The surface this binder covers is a mostly helical patch on an ASCH domain-containing protein from Vulcanisaeta. Leucine, phenylalanine and valine side chains form its hydrophobic middle, with arginines and glutamates around the edge. Every structure and every effect on binding described here is predicted by computation, not measured.

The target sequence: MRRVVYLGRHLMLKSKYLDKVGNNRFTTVRLGIIRPRYREVFIHSGGMVIAKARILGTVYKRVSELTDDDAVADGFTNRQALVEELRRIYGEVSNDDWVTILTLEVVKLIGRKDDGSVGLSPVDIARLALRYNVPMSDEERRVLVELVNEGSVRKVAIKLFNSFRGRYVIRRVVRRALKHLMSMGVISRD

The starting design, a 65-residue minibinder: MEEEIKELEKELKKILEPEILELAMEMVNGSGPGGKRFLIHEFKESLKNPNAKQLIVDFVKEVNQ

The predicted pose of the binder on its target:
Amino acid sequence: MRRVVYLGRHLMLKSKYLDKVGNNRFTTVRLGIIRPRYREVFIHSGGMVIAKARILGTVYKRVSELTDDDAVADGFTNRQALVEELRRIYGEVSNDDWVTILTLEVVKLIGRKDDGSVGLSPVDIARLALRYNVPMSDEERRVLVELVNEGSVRKVAIKLFNSFRGRYVIRRVVRRALKHLMSMGVISRD
Amino acid sequence: MEEEIKELEKELKKILEPEILELAMEMVNGSGPGGKRFLIHEFKESLKNPNAKQLIVDFVKEVNQ
């Protein structure tokens, strides 16, 4: 379907993609041509508002024009995985169909997404934790070092845990490090 | 490393239901060396906690949801 859809103030995100909101910037790929009406939107999951995000940009492509880079940026191993997910969600998806790639930046976390982020990326938190030598085990330190070296939660998840689900493990390490940074006064919500 | 994994499985079996134990061991055995080291450490530290079963079950379920 080629119909233009105007995006209002609310953007729905499936619960299995909620780890994306823990990053400062993320993408979402939607079937069709979607034009934002507002610069900022509220992200919803499971009937709850979980974040406010700013739309940094939109890119319109045919499905045939999606690349492995687009897929990796969106949280998939490759183009095929992204296209298969689109087919799972939307049913029949052809190479001639349009998709919209939205790039979003988290402005504020709200509601049930409880990672406690203060607008810092996982990589930023890892750098600070290592710099200020927060309490951590040797194993936690190795995870944080890998995160700084690779620059990507996704890459570390695959490298250490052979699975994108490893991002949940890494996020737990980052959350613990953030708590220490806050208790030490390095980071303040104020 | 393999001996540490066998010891860990033995300890986890004492407190975990078979379904959760299987997932926990798949997490460990499916990971690369660094991930194995991390997970062995995480589980061993959790076993020291009086609430070990609940902590480990919550962790395993979170990762595998």

At the outset, the binder's third helix lays F38 and L39 against the hydrophobic middle, around target F161. Its fourth helix covers target V169, and binder E42 and E62 pair with target R176 and R172. Below, residues numbered up to 65 are the binder's, and those above 100 are the target's.

The first step combines G35I, L39Y and E42K. Binder G35 makes a backbone hydrogen bond with target L160, L39 rests on F161, and E42 forms a salt bridge with R176. With these substitutions in the sequence, predicted affinity is lower than the starting design's. No reliable pose emerges. Added bulk and a lysine facing an arginine are both plausible causes, but they cannot be separated.

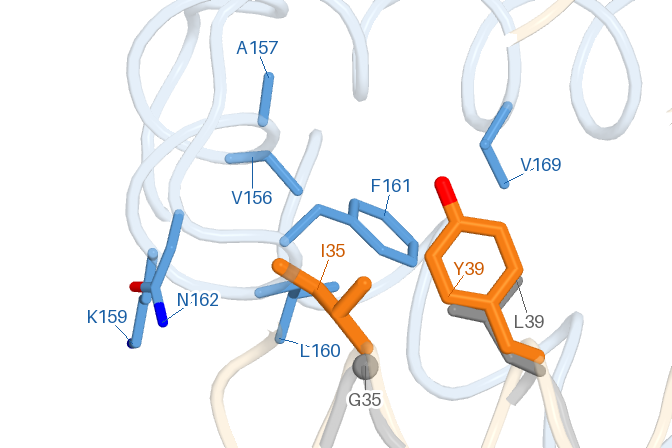
G35I and L39Y overlaid on the earlier pose near target L160, F161 and V169, with old side chains gray, new ones orange and target residues blue. Only one of the repeated predictions is pictured each time, with dashes for its possible hydrogen bonds; the discussion ignores those that don't recur across predictions.

Next come S31Y, G32W and E42W. In the binder's loop, S31 touches target F161 and G32 bonds backbone to backbone with L160, while E42 pairs with R176. If tested, this variant should come out behind the starting design. Its placement is uncertain; perhaps the rings crowd a close-fitting loop, or the salt bridge is missed.

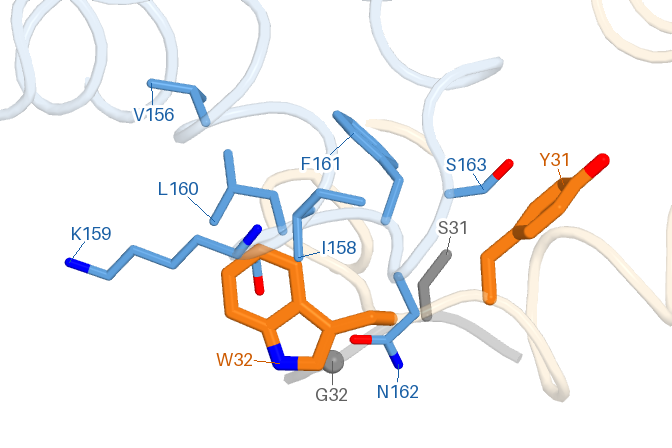
G32W and S31Y overlaid on the earlier pose near target L160, F161 and N162.

G35R, F38Y and F59D alter the glycine bonded to target L160 and two phenylalanines: F38 lies among E139, E140, V143, F161, V169 and V173, and F59 covers V169 and R172. Together they yield a looser predicted binder, with no dependable pose. All three bring polar groups toward hydrophobic surface, where shedding water is probably costly.

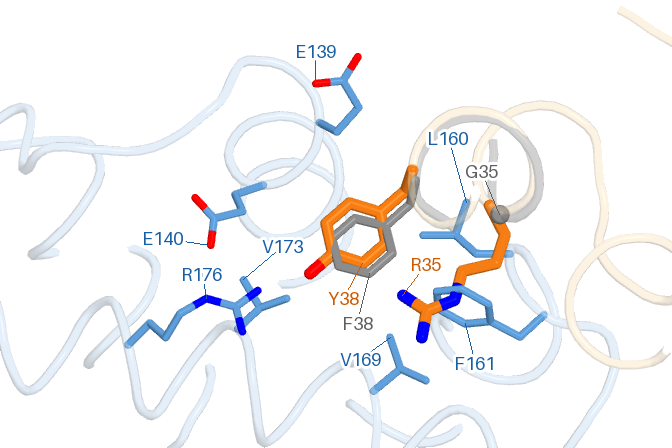
F38Y and G35R overlaid on the earlier pose near target L160, F161, V169 and V173.

The following step makes H41F, F59Y and E62S. Binder H41 hydrogen-bonds to target S137 and touches E139, F59 lies on V169 and R172, and E62 pairs with R172. Once these are in place, affinity is expected to fall. The complex cannot be modelled with confidence. Phenylalanine cannot make histidine's hydrogen bond, nor serine a salt bridge, and either loss might contribute.

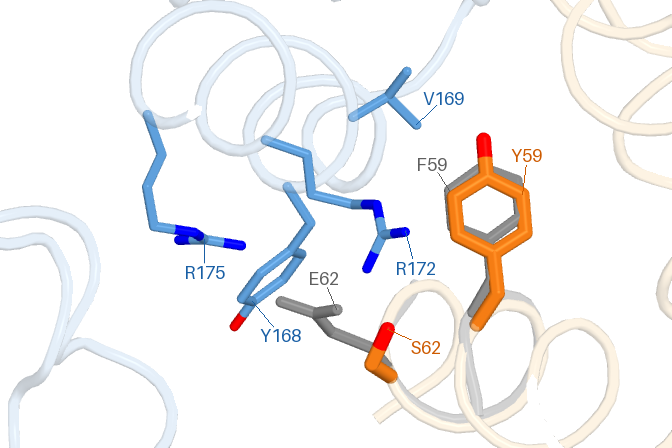
E62S and F59Y overlaid on the earlier pose near target Y168, V169 and R172.

G34M changes a glycine in the binder's third helix that only grazes target L160. In a test, it should come out far ahead of the starting design. The methionine lies against L160 and E146, although G35 loses its backbone bond to L160. A flexible, nonpolar chain probably fills vacant space here, and methionine also suits a helix better than glycine does. G34M is carried forward as the best design so far.

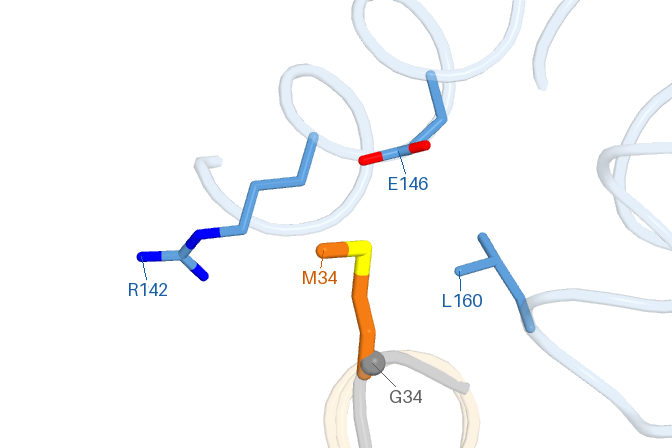
G34M beside target R142, E146 and L160.

S46D replaces a binder serine that has no lasting contact with the target. Applied to this design, it yields a looser binder in the prediction. D46 forms a salt bridge with target R172, but E62 switches from R172 to R171, E42 sits near the like-charged E140, and M34 loses E146. L39 gains contact with V169. The new ion pair may simply displace an old one while unsettling its neighbours.

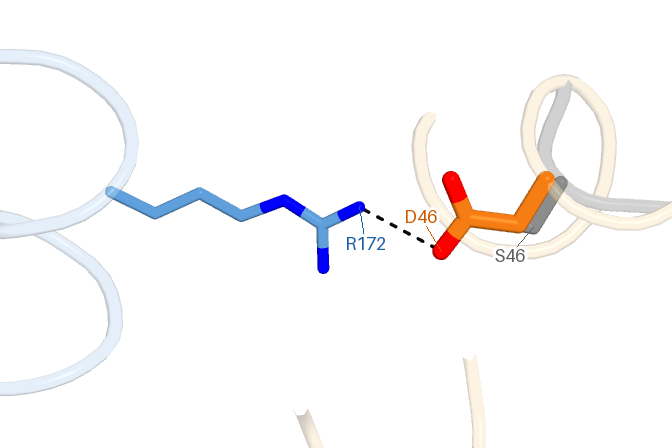
S46D beside target R172.

G35R now appears alone, at a glycine that just brushes target L160 and F161. With arginine there, computed affinity is much lower than for the best design so far, and no credible pose remains. The helix probably passes too close to the target to fit a large side chain, which would also account for the earlier variants with isoleucine or arginine here.

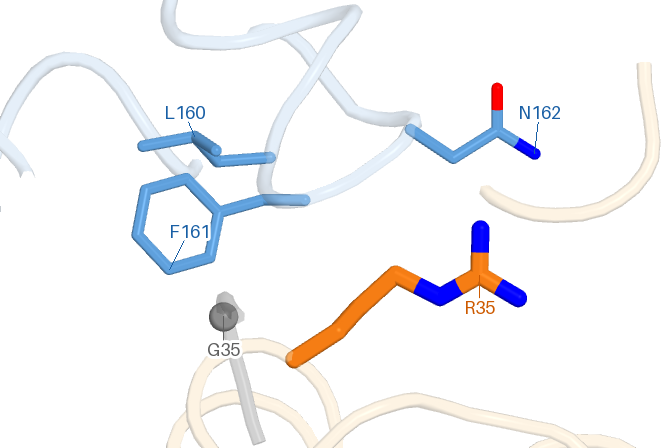
G35R beside target L160, F161 and N162.

Another step groups L39I, V63T and N64D. Binder L39 touches target F161, V63 leans on R165, and N64 hydrogen-bonds to R165. If tested, the trio should fall far behind the best design so far. There is no trustworthy pose to explain why. Each substitution looks conservative, but isoleucine, threonine and aspartate all favor a helix less than leucine does, so the binder's own structure may suffer.

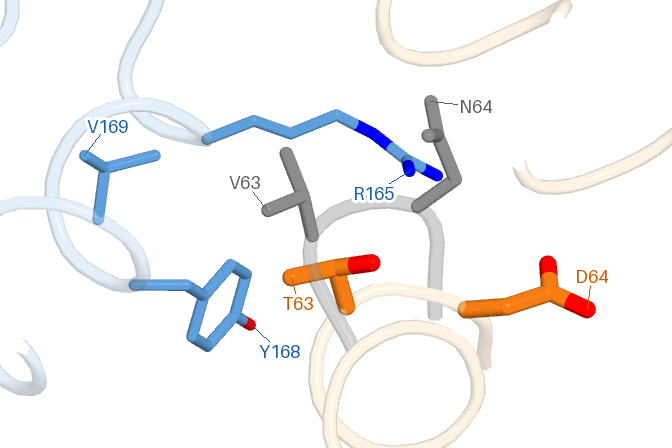
V63T and N64D beside target R165, Y168 and V169.

M34Y replaces the methionine lying against target E146 and L160. It yields a much looser predicted binder. The tyrosine keeps L160 and touches R142 instead of E146, and G35 regains its backbone bond to L160. These contacts hardly explain so large a drop, though a rigid ring may fit less well than a flexible chain.

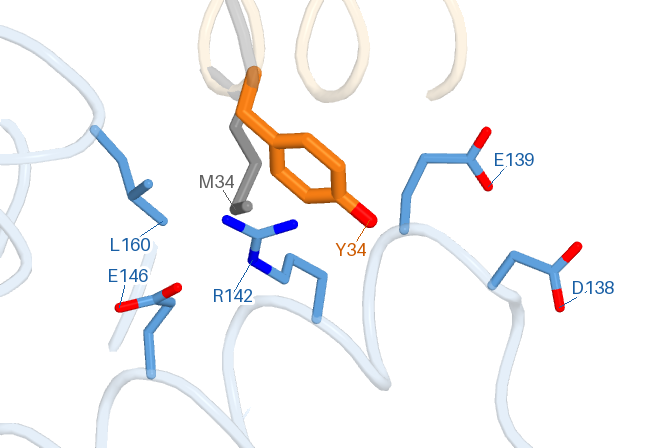
M34Y beside target R142, E146 and L160.

Q65V changes the binder's C-terminal glutamine, which rests against target Y168. Once valine is in the sequence, modelled affinity is far lower. V65 makes no persistent contact, and E62 also loses touch with Y168. Glutamine's length and polar tip seem to help hold this end of the binder against the tyrosine.

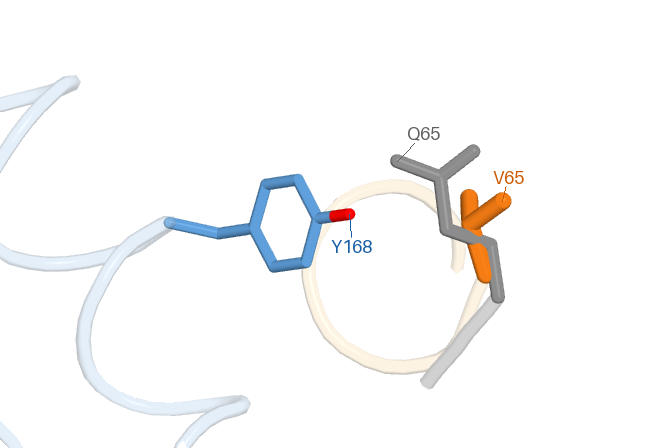
Q65V beside target Y168.

G30H, M34N and F59D are then made together. The backbone of binder G30 hydrogen-bonds to target N162, M34 contacts E146 and L160, and F59 covers V169 and R172. This variant is expected to finish far behind the best design so far. It has no well-defined pose. Trading two hydrophobic residues for short polar ones is a likely cost, though the histidine may also interfere.

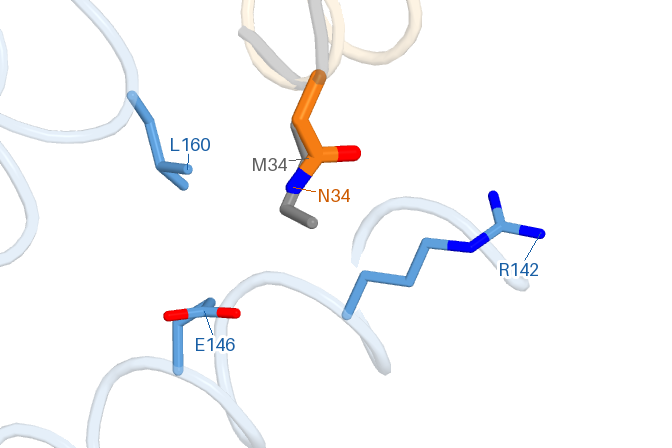
M34N overlaid on the earlier pose near target R142, E146 and L160.

G30Y, H41K and V63M affect the glycine bonded to target N162, the histidine against S137 and E139, and the valine on R165. Applied together, they are predicted to yield a much looser binder, whose position is unresolved. Glycine at a helix end often adopts backbone angles that other residues resist, so G30 is one suspect, but it is never changed alone.

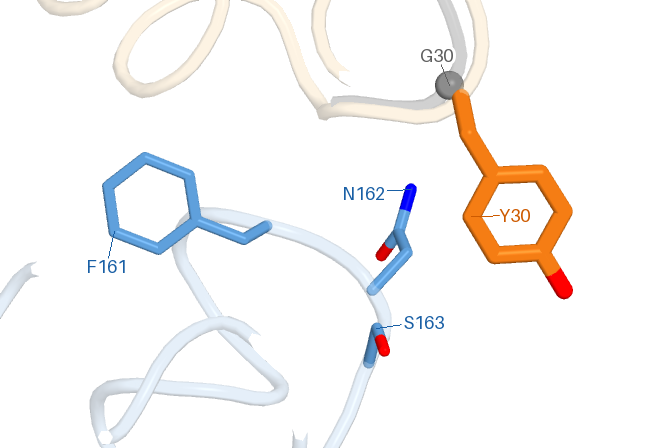
G30Y beside target F161, N162 and S163.

V63W changes only that valine on target R165. With tryptophan in place, predicted affinity is much lower. The ring reaches F161, R165, G166 and Y168, and its backbone bonds to R165, but the binder shifts. R37 and F38 gain contacts, while G30, S31 and G32 lose their hold on N162, F161 and L160. The bulky ring appears to win local contact by prying the loop away.

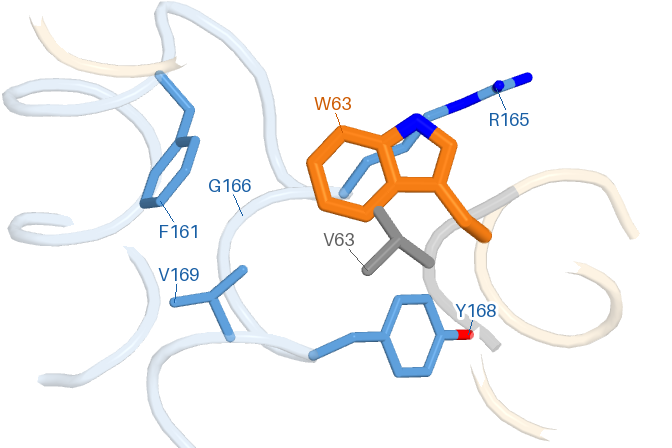
V63W beside target F161, R165, G166, Y168 and V169.

The next step joins G32A, F38V and S46D. Binder G32 bonds to the backbone of target L160, F38 spans the hydrophobic middle and reaches E139 and E140, and S46 has no stable partner. If tested, this combination should come out ahead of the best design so far.

A32 keeps the backbone bond and adds nonpolar contact with L160, V38 touches just V143 and F161, and D46 pairs with R172. M34 moves from E146 to R142, L39 reaches V169, and H41 hydrogen-bonds to S137, while E62 loses its salt bridge and N64 a hydrogen bond to R165. The smaller valine may let the helix settle more closely. Since S46D alone was unfavorable, context evidently matters, and no single substitution can take the credit. All three are carried forward with G34M.

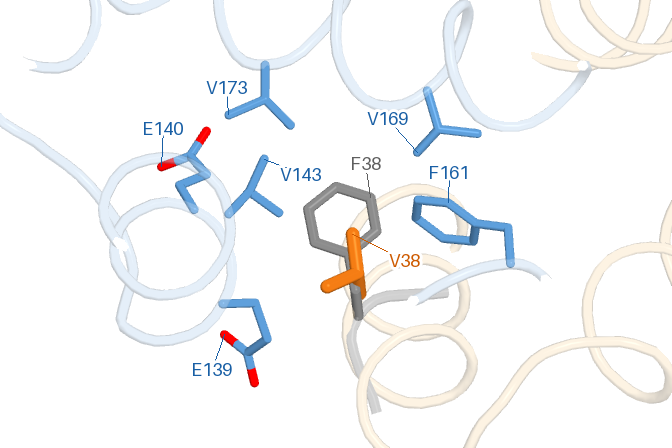
F38V beside target E139, E140, V143, F161, V169 and V173.

M34E, H41F and D46V replace the methionine on target R142 and L160, the histidine bonded to S137, and the aspartate paired with R172. They yield a far looser computed binder than the new best design. The binder adopts a different pose, in which E34 touches target I110 and forms a salt bridge with K108, while F41 and V46 find no steady partners. Removing these anchors together probably leaves too little to hold the original site.

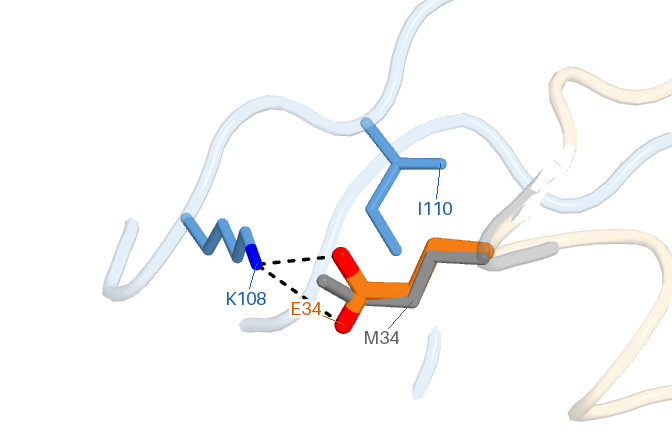
M34E near target K108 and I110, with the old binder overlaid on the new pose.

M34Y returns alongside E62R and N64Y. Binder M34 contacts target R142 and L160, E62 rests on Y168, and the backbone of N64 bonds to R165. Once all three are present, affinity is predicted to drop sharply. No pose can be assigned reliably. M34Y was already costly alone, and R62 may add repulsion from the target's nearby arginines.

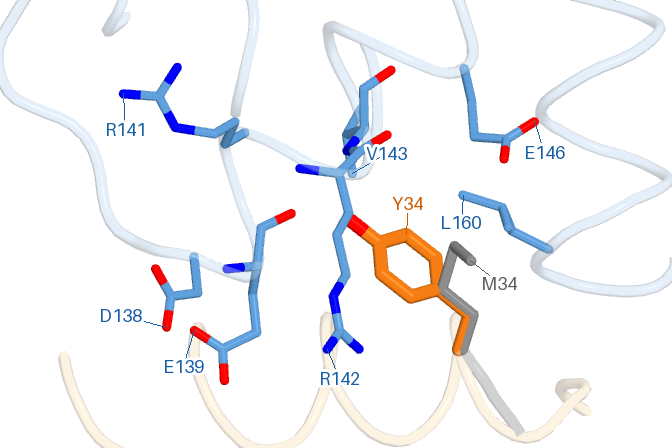
M34Y overlaid on the earlier pose near target R142, E146 and L160.

A32P changes the loop alanine that touches target L160 and bonds to its backbone. In a test, it should come out about level with the best design so far. Proline, which has no amide hydrogen, loses the bond but contacts L160, F161 and N162. The extra packing plausibly offsets the loss, and alanine is retained.

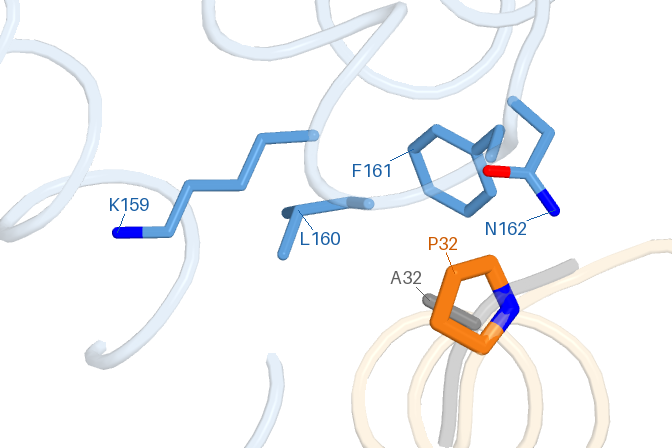
A32P beside target L160, F161 and N162.

G35E, E42V and D46Y alter the glycine skimming target L160 and F161, the glutamate paired with R172 and R176 near E140, and the aspartate paired with R172. Applied to this design, they yield a much looser predicted binder with no convincing pose. Crowding at position 35 could be enough, and both acidic partners of R172 are gone as well.

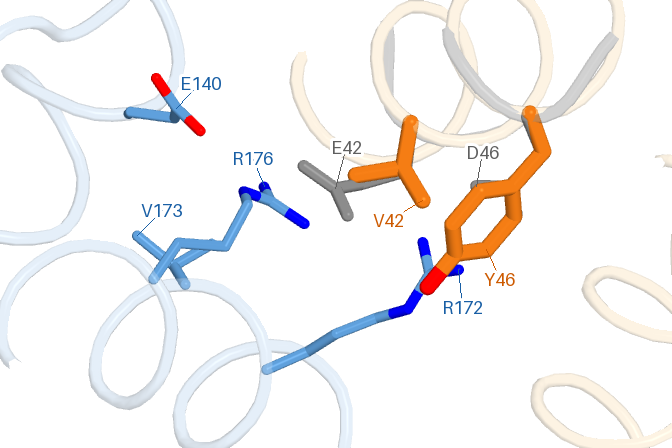
E42V and D46Y overlaid on the earlier pose near target E140, R172 and R176.

The best design overall carries G32A, G34M, F38V and S46D. It is predicted to bind far better than the start, and its interface is modelled with confidence.

Its sequence: MEEEIKELEKELKKILEPEILELAMEMVNGSAPMGKRVLIHEFKEDLKNPNAKQLIVDFVKEVNQ

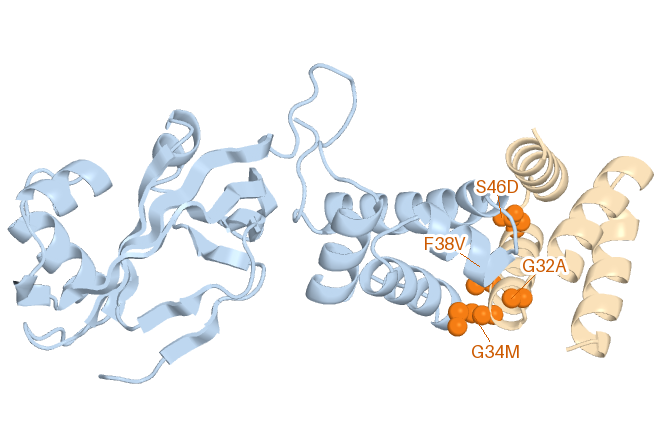
The whole final complex, with the target pale blue, the binder pale orange and side chains that differ from the start as orange spheres.

On this target, the predictions favor modestly sized nonpolar side chains over the hydrophobic middle. The clearest gain is a flexible methionine at binder position 34, against target L160, next to a glycine left at 35. V38, L39 and F59 cover target V143, F161 and V169, while alanine or proline suits position 32 and G30 bonds to N162.

Around the edge, the favored design offers polar partners: binder H41 for target S137, E42 and D46 for R172 and R176, and Q65 for Y168, with compact V63 and the backbone of N64 against R165. Support for D46 comes only alongside A32 and V38, and several other positions were changed only in groups. The predictions argue most directly against tyrosine at 34, arginine at 35, tryptophan at 63 and valine at 65, and against adding a contact that dislodges existing ones.